The starting design is a 72-residue helical minibinder that has no well-defined predicted position on its target, a DUF7448 domain-containing protein from Lactobacillales. All structures and binding effects described here come from computation rather than experiment.

Target sequence: MKRINELSNNSLVLVDGTTINFECTDADCCASADGTWESATADGLITDVQLVDVKEDEEAWGGTQMIAKLVVMHDQNPIAQARLRADNGNGDYYFSVLSVFVNGEEVGKILESYYD

Starting binder: NIKRIRARHDRIVALVKGNPEKEKKYKEIYIDPIMKLRHEIMEKERKGEKGKEKLEKEFIKLAEEFQKALAQ

This is the structural model for those sequences.
Amino acid sequence: MKRINELSNNSLVLVDGTTINFECTDADCCASADGTWESATADGLITDVQLVDVKEDEEAWGGTQMIAKLVVMHDQNPIAQARLRADNGNGDYYFSVLSVFVNGEEVGKILESYYD
Amino acid sequence: NIKRIRARHDRIVALVKGNPEKEKKYKEIYIDPIMKLRHEIMEKERKGEKGKEKLEKEFIKLAEEFQKALAQ
Repeated sequence: MKRINELSNNSLVLVDGTTINFECTDADCCASADGTWESATADGLITDVQLVDVKEDEEAWGGTQMIAKLVVMHDQNPIAQARLRADNGNGDYYFSVLSVFVNGEEVGKILESYYD
Repeated sequence: NIKRIRARHDRIVALVKGNPEKEKKYKEIYIDPIMKLRHEIMEKERKGEKGKEKLEKEFIKLAEEFQKALAQ
């Protein structure tokens, strides 16, 4: 079972020292992806993690981004959340991939945006 | 002007989506530098920053060189 300790340097840090953060793991040219932890409840016991509010949005400079929220749950109560984004560069020509890292190792892709 | 930049961008995207061989040949030489210039121009426009006129001239020059290369 995992409990939240703190947010530090844009990582969710668990009591056992586990770190969870986001990094862009693939992008072409002018596209980018990032994730930002917004809040966390110290000592919160993690029972589930959900990706919610996945949607496509047009960026102000032309192009498309995927946005989503990652919510860490104790039962039905949110105890941490992160804002995620990945864009396909200006003009919808490129792509990017946002991945989740646990203890510095990529464990999976969580959000991506491609042209077309 | 932003309108002319948009029109040239759309033409480039349309040309490269229809021609994968030319896309591969010109991506690093023309397409990516042109798109980087457009990105910088649009960022300055969004932020209200000065200095986009030099970048606009560079964008148009490089887009014209690409158009000539495509005509061969």

Each variant is compared with the template, the best design so far, and its changes are kept only if it improves on that template. Changes always refer to binder residues.

## D32→E and E43→D

Two acidic residues on helix 2, neither with a known partner, change length: D32→E and E43→D. Under this variant, interaction with the target is predicted to be disfavoured. The binder remains unplaced, so there are no contacts to explain the decline.

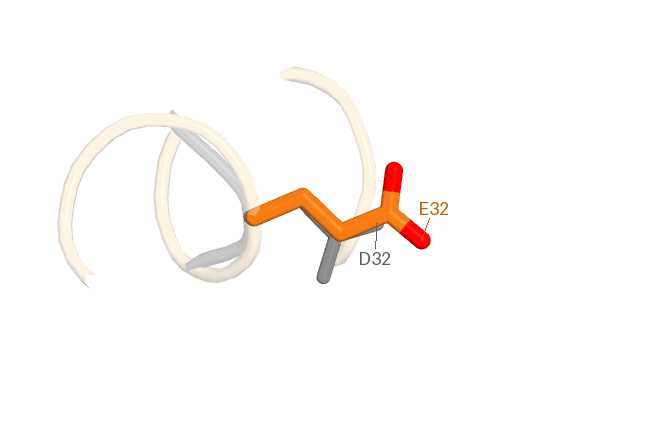
D32→E, with the old binder laid onto the new pose and no target residue near enough to draw; close-ups show old side chains in gray, new ones in orange and target residues in blue. Throughout, dashed lines are the polar contacts of just the one model drawn; the text follows the consensus of the predictions, so the two can differ.

## R38→Y and E43→K

R38→Y trades a positive charge for an aromatic ring, and E43→K reverses a charge. Neither original residue has an established contact. The pair amounts to a predicted loss for binding. Again no dependable pose emerges, and the cause is unclear.

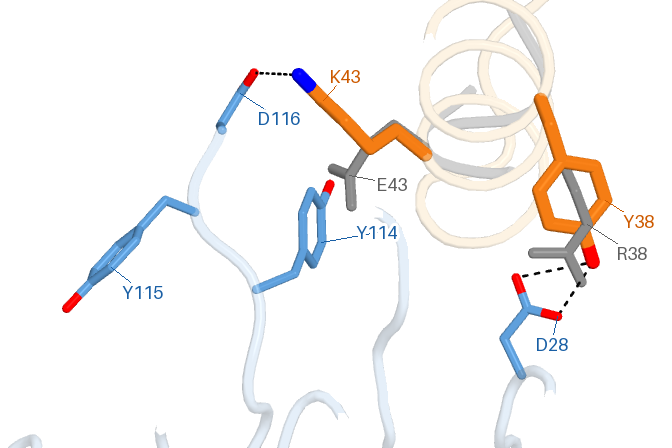
R38→Y and E43→K near target D28, Y114, Y115 and D116, with the old binder laid onto the new pose.

## D32→H and R46→W

D32→H and R46→W put rings in place of two charged helix 2 residues whose partners are unknown. Carrying them, the binder is expected to bind worse than the template. The added aromatic surface finds no reliable site on the target.

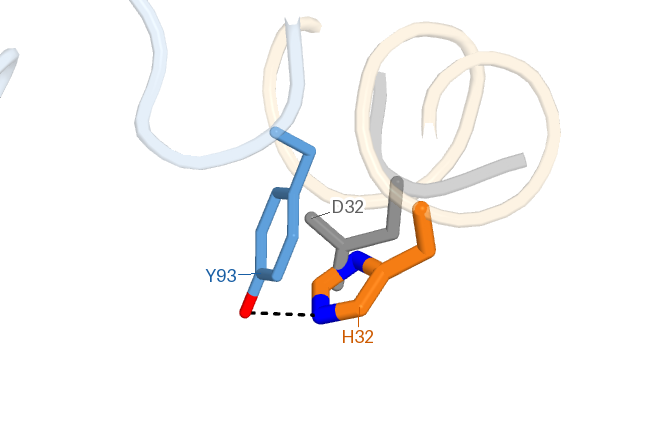
D32→H near target Y93, with the old binder laid onto the new pose.

## I31→V and D32→E

I31→V shortens a hydrophobic side chain on helix 2, while D32→E lengthens its acidic neighbour. Neither has a defined contact beforehand. The computed verdict is detrimental. With the pose still uncertain, neither change can be singled out.

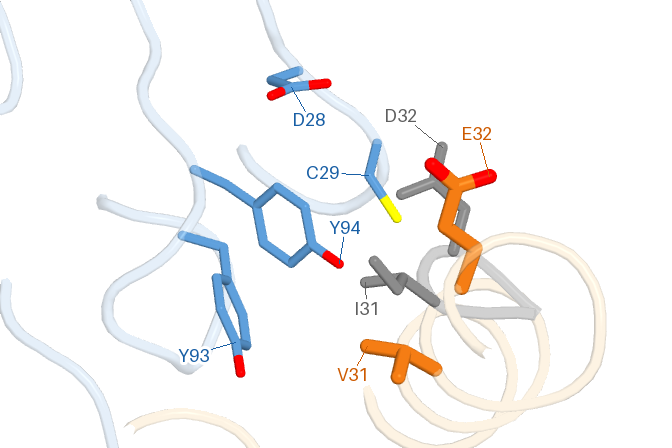
I31→V and D32→E with target D28, C29, Y93 and Y94.

## V16→A and K27→R

V16→A trims helix 1, and K27→R keeps a positive charge on helix 2. Both start without known partners. Modelled interaction with the target is disfavoured, for no evident structural reason. The binder is still unplaced, and the starting design remains the template.

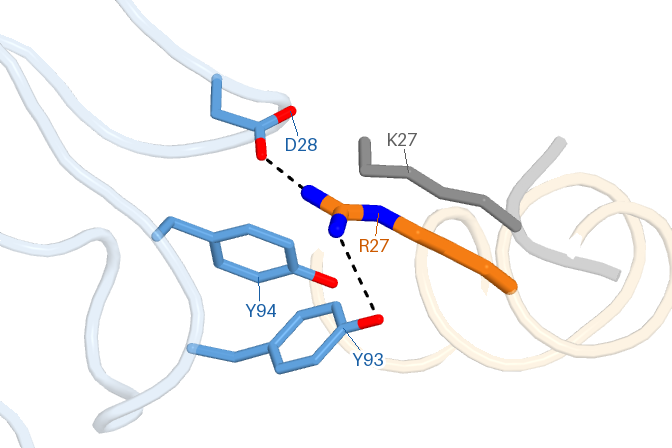
K27→R with target D28, Y93 and Y94.

## M35→F and R38→Y

M35→F and R38→Y place aromatic rings about a turn apart on helix 2, where no contacts have been established. Together they are a predicted gain for binding, and the variant becomes the template.

The binder now settles onto a set of target loops. F35 lies against target N90, Y93 and Y94 and makes a backbone hydrogen bond with N90, while Y38 rests on target W61. Broad, rigid rings plausibly suit this aromatic surface better than flexible chains do. R38→Y brought no gain alongside E43→K, so F35 may be the key, but neither change has been tested alone.

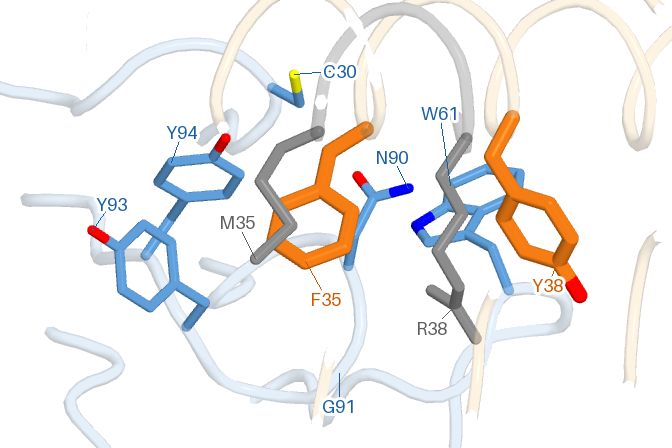
M35→F and R38→Y with target C30, W61, N90, G91, Y93 and Y94.

## I31→V, D32→H, F35→Y and K36→Y

This variant combines I31→V, D32→H, F35→Y and K36→Y. In the template, I31 touches target Y93, F35 sits among N90, Y93 and Y94, and K36 touches C30. D32 meets target C29 and hydrogen-bonds to Y94, but lies close to the like charge of D28.

Carrying all four, the binder is predicted to bind far worse, and its pose becomes uncertain. Reshaping so much of one helix face probably spoils the fit, though no single change can be blamed.

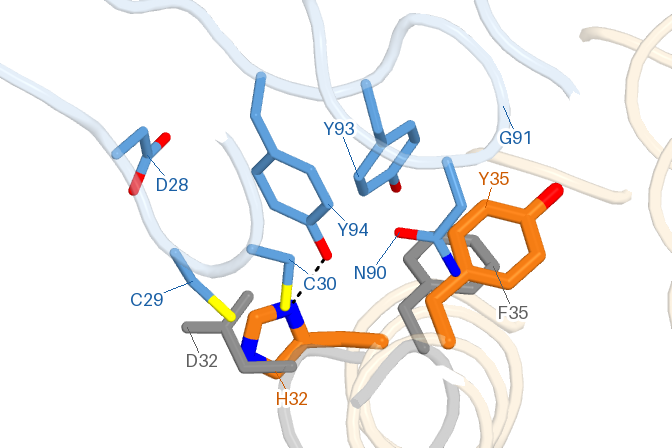
F35→Y and D32→H with target D28, C29, C30, N90, G91, Y93 and Y94.

## K17→P and H39→V

K17→P replaces a helix 1 lysine that hydrogen-bonds to the backbone of target G91, and H39→V replaces a ring resting on W61. The computed effect is strongly detrimental, and no clear pose survives. Proline cannot make that side-chain bond and may distort the helix, while valine may be too short to reach W61.

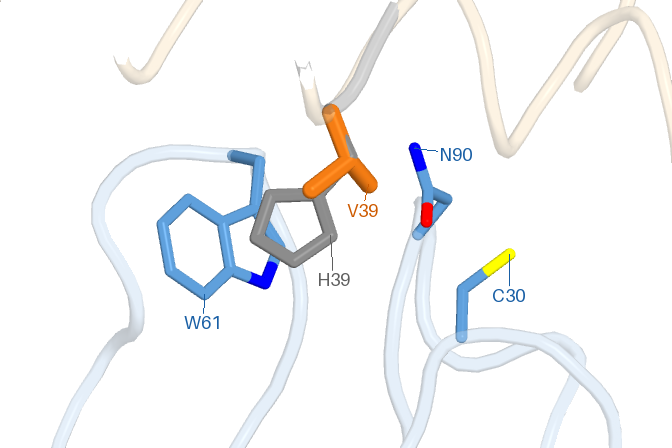
H39→V with target C30, W61 and N90, the variant laid onto the earlier design's pose.

## D32→R and F35→N

D32→R reverses the charge of the residue beside target D28, C29 and Y94. F35→N puts a small amide in place of the ring against N90, Y93 and Y94. Under this variant, interaction is predicted to be heavily disfavoured, and the binder loses its defined position. Any attraction between arginine and D28 apparently cannot offset the lost ring or the added bulk at 32.

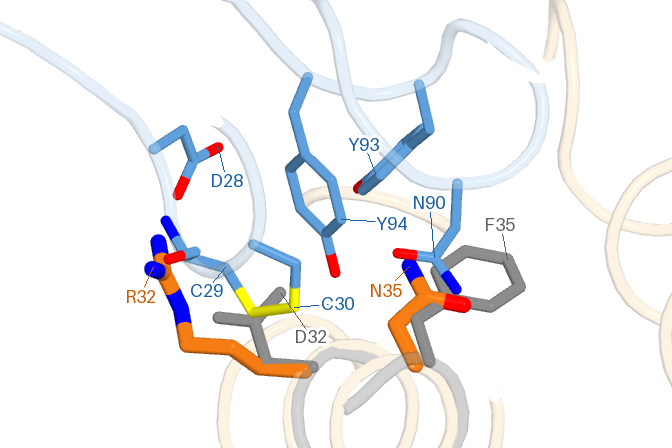
F35→N and D32→R with target D28, C29, C30, N90, Y93 and Y94, the variant laid onto the earlier design's pose.

## F35→H and E43→V

F35→H offers target N90, Y93 and Y94 a smaller, more polar ring, and E43→V shortens a residue lying against W61. This is a large predicted loss for binding, with no reliable pose left. Histidine may be a poor substitute for phenylalanine's nonpolar face, although the second change could contribute.

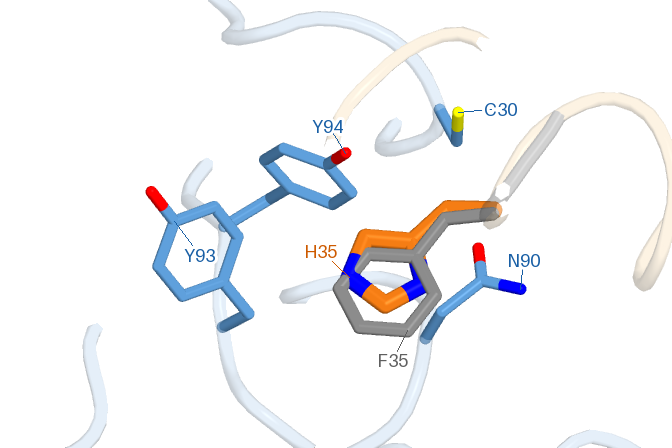
F35→H with target C30, N90, Y93 and Y94, the variant laid onto the earlier design's pose.

## H39→Y and E43→V

H39→Y and E43→V alter two residues that both lean on target W61. With them, the binder is expected to bind worse than the template, though it keeps a defined pose.

Y39 touches W61 and N90, and binder Y38 gains contact with N90 and a hydrogen bond to the W61 backbone. However, V43 only grazes W61, and binder K17 loses its bond to G91, which may outweigh the additions. Since a pose survives E43→V here, F35→H looks the likelier cause of its loss in the previous variant.

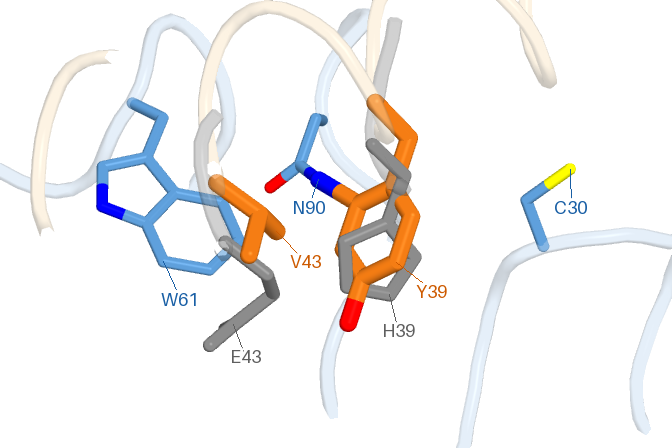
H39→Y and E43→V with target C30, W61 and N90.

## K17→M, E23→D, F35→V and Y38→I

K17→M removes the group bonded to target G91, and E23→D shortens a helix 2 residue that touches and hydrogen-bonds to Y93. F35→V and Y38→I replace the rings against the target's tyrosines and W61 with branched aliphatic chains.

The computed verdict is severely detrimental, and the binder can no longer be placed. Hydrophobicity alone may not replace the reach and flat shape of the rings, though the four effects cannot be separated.

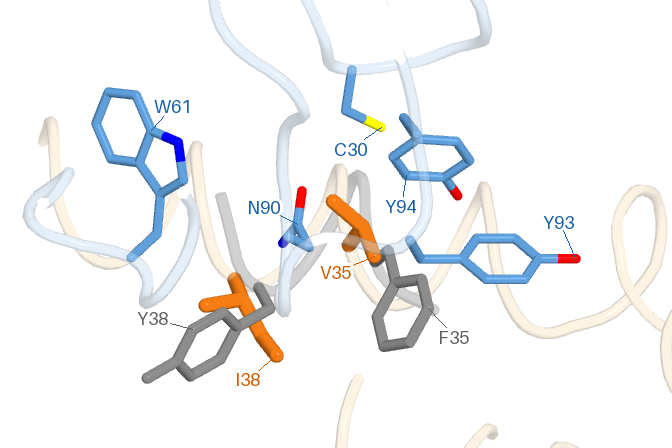
F35→V and Y38→I with target C30, W61, N90, Y93 and Y94, the variant laid onto the earlier design's pose.

## D32→E and Y38→F

D32→E extends the acid beside target D28, C29 and Y94, and Y38→F removes the hydroxyl from the ring on W61. Predicted interaction is strongly disfavoured, and the pose is lost. A longer acid might upset the bond to Y94 while still repelling D28. The template's contacts show no specific role for the Y38 hydroxyl, so its share is unclear.

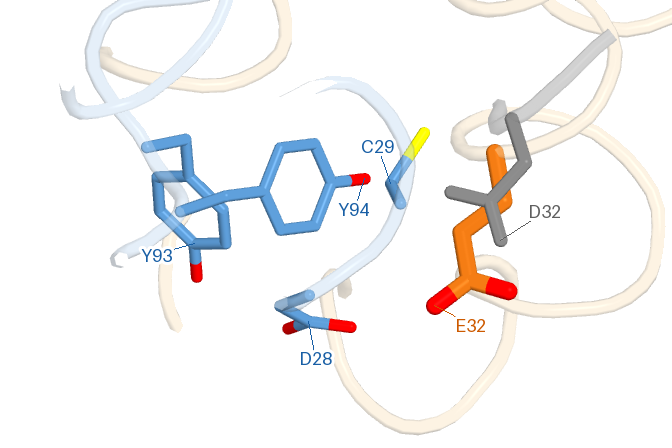
D32→E with target D28, C29, Y93 and Y94.

## H9→N, G18→S, D32→N and H39→M

On helix 1, H9→N replaces a residue that just brushes target W61, N90 and G91, and G18→S alters one with no lasting contact. On helix 2, D32→N neutralises the acid that bonds to Y94 near D28, and H39→M replaces a ring on W61. The combination is a predicted gain for binding and becomes the template.

N9 hydrogen-bonds to target N90, while S18 still has no steady partner. N32 keeps the C29 contact and Y94 bond without the charge conflict. M39 spreads across C30, W61, G89 and N90, suggesting that a flexible nonpolar chain fits well between these loops. Binder R46 also reaches target A60, although F35 loses its backbone bond to N90. The credit belongs to the set as a whole.

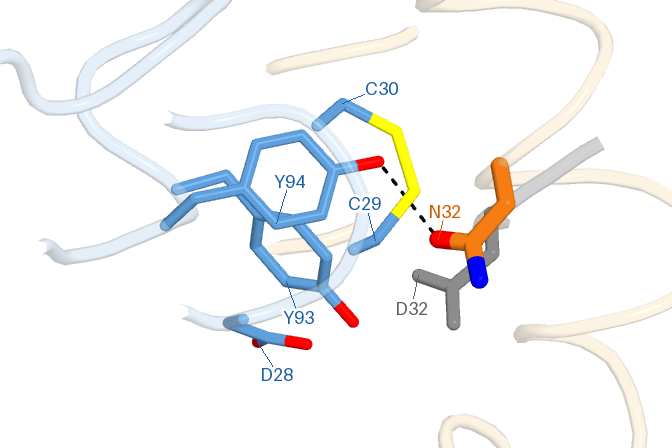
D32→N with target D28, C29, C30, Y93 and Y94.

## V16→I, K27→M, K36→L and M42→R

V16→I enlarges a residue on target Y93, and K27→M replaces a lysine that touches Y93 and forms a salt bridge with D28. K36→L and M42→R alter the contacts with C30 and W61, respectively. Carrying these changes, the binder is predicted to bind far worse, with no settled pose. The missing salt bridge and the new charge beside W61 are both plausible causes.

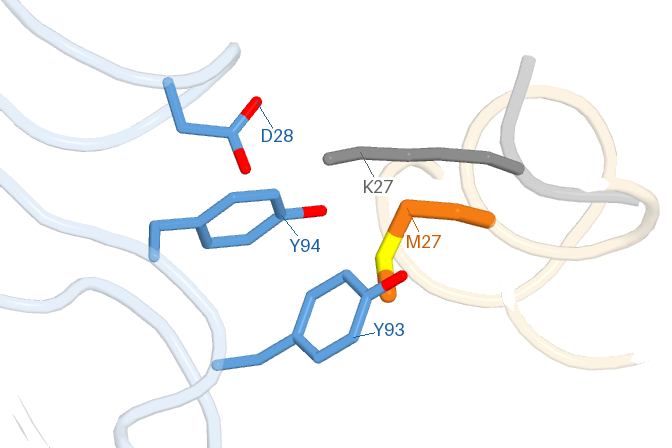
K27→M with target D28, Y93 and Y94, the variant laid onto the earlier design's pose.

## N9→S and E43→K

N9→S shortens the residue hydrogen-bonded to target N90, and E43→K reverses the charge of one that now only skims A60. The computed result is strongly detrimental, although a pose remains. K43 lies against W61, but S9 has no stable contact, and binder K27 slips off Y93. Serine is probably too short to bond with N90, though the charge reversal may also cost something.

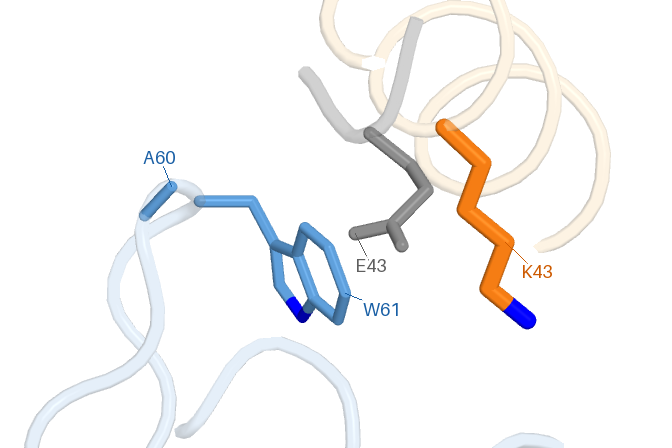
E43→K with target A60 and W61.

## M39→K and E43→K

M39→K introduces a charge where methionine meets target C30, W61, G89 and N90, and E43→K again alters the residue at the edge of A60. Under this variant, modelled interaction is heavily disfavoured and the pose is lost. Because the previous variant stayed in place with K43, suspicion falls on K39, whose charge would be costly to enclose between the loops.

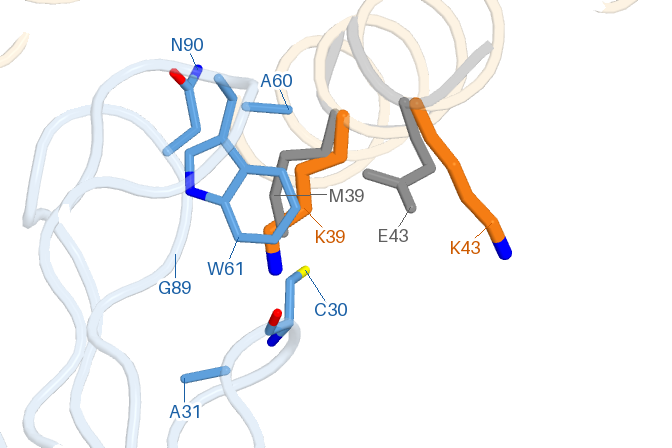
M39→K and E43→K with target C30, A31, A60, W61, G89 and N90, the variant laid onto the earlier design's pose.

## V13→S and Y38→H

V13→S alters the helix 1 residue against target G91, and Y38→H the ring against W61 and N90. They add up to a large predicted loss for binding, leaving the binder without a clear position. Both give up nonpolar surface, which probably loosens the packing of both helices.

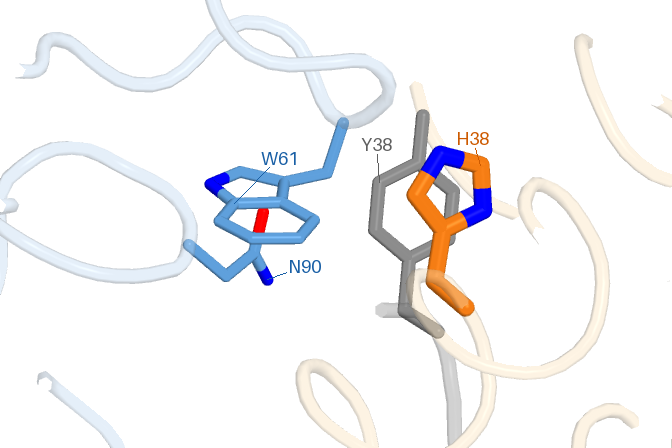
Y38→H with target W61 and N90, the variant laid onto the earlier design's pose.

## V13→L and E23→D

V13→L enlarges the residue against target G91, and E23→D shortens the acid that touches and hydrogen-bonds to Y93. Carrying both, the binder is expected to bind better than the template, and both are kept.

L13 stays on G91, D23 preserves both interactions with Y93, and binder M42 gains contact with target A60. Leucine may better fill the space beside a glycine, which has no side chain, but the contacts change too little to establish the reason.

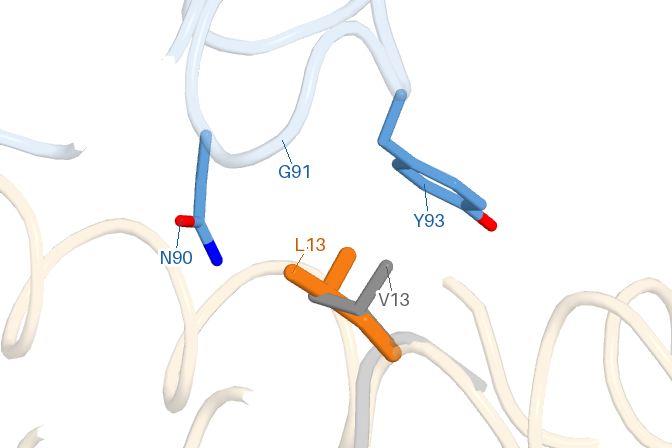
V13→L and E23→D with target N90, G91 and Y93.

## What the target wants

This last variant is the best overall, with a well-defined modelled interface and far better predicted binding than the start. It carries H9→N, V13→L, G18→S, E23→D, D32→N, M35→F, R38→Y and H39→M.

Final binder: NIKRIRARNDRILALVKSNPEKDKKYKEIYINPIFKLYMEIMEKERKGEKGKEKLEKEFIKLAEEFQKALAQ

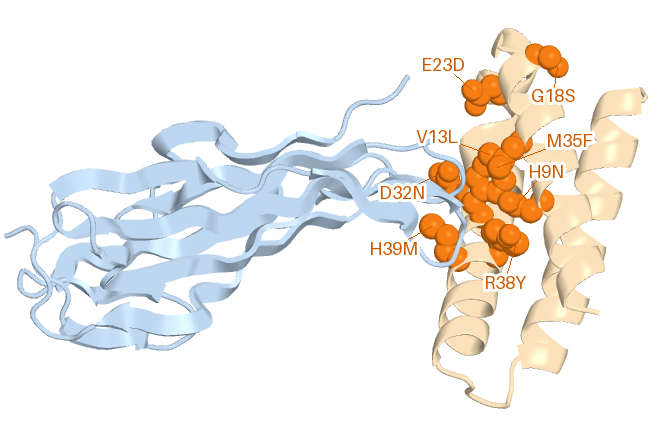
The final complex, with the target in pale blue, the binder in pale orange and side chains that differ from the start as orange spheres.

The predictions favour a helix presenting large, uncharged side chains to the target's loops. Binder F35 meets target N90, Y93 and Y94, Y38 meets W61 and N90, and flexible M39 fits among C30, W61, G89 and N90. Further nonpolar packing comes from L13 on G91, V16 and I31 on Y93, and M42 on A60 and W61, with the long chains of K36 and R46 reaching C30 and A60.

Around this core, they favour polar groups of suitable length and charge: binder N9 for target N90, D23 for Y93, neutral N32 for Y94, and positive K27 for D28.

They disfavour variants that replace F35 or Y38, put a charge at 39 or 42, remove the charge at 27, or place serine at 9 or 13. Residues larger than asparagine at 32 and substitutions at 43 also appear only in variants with poorer predicted binding. Since every change was tested alongside others, these preferences are inferences from combinations.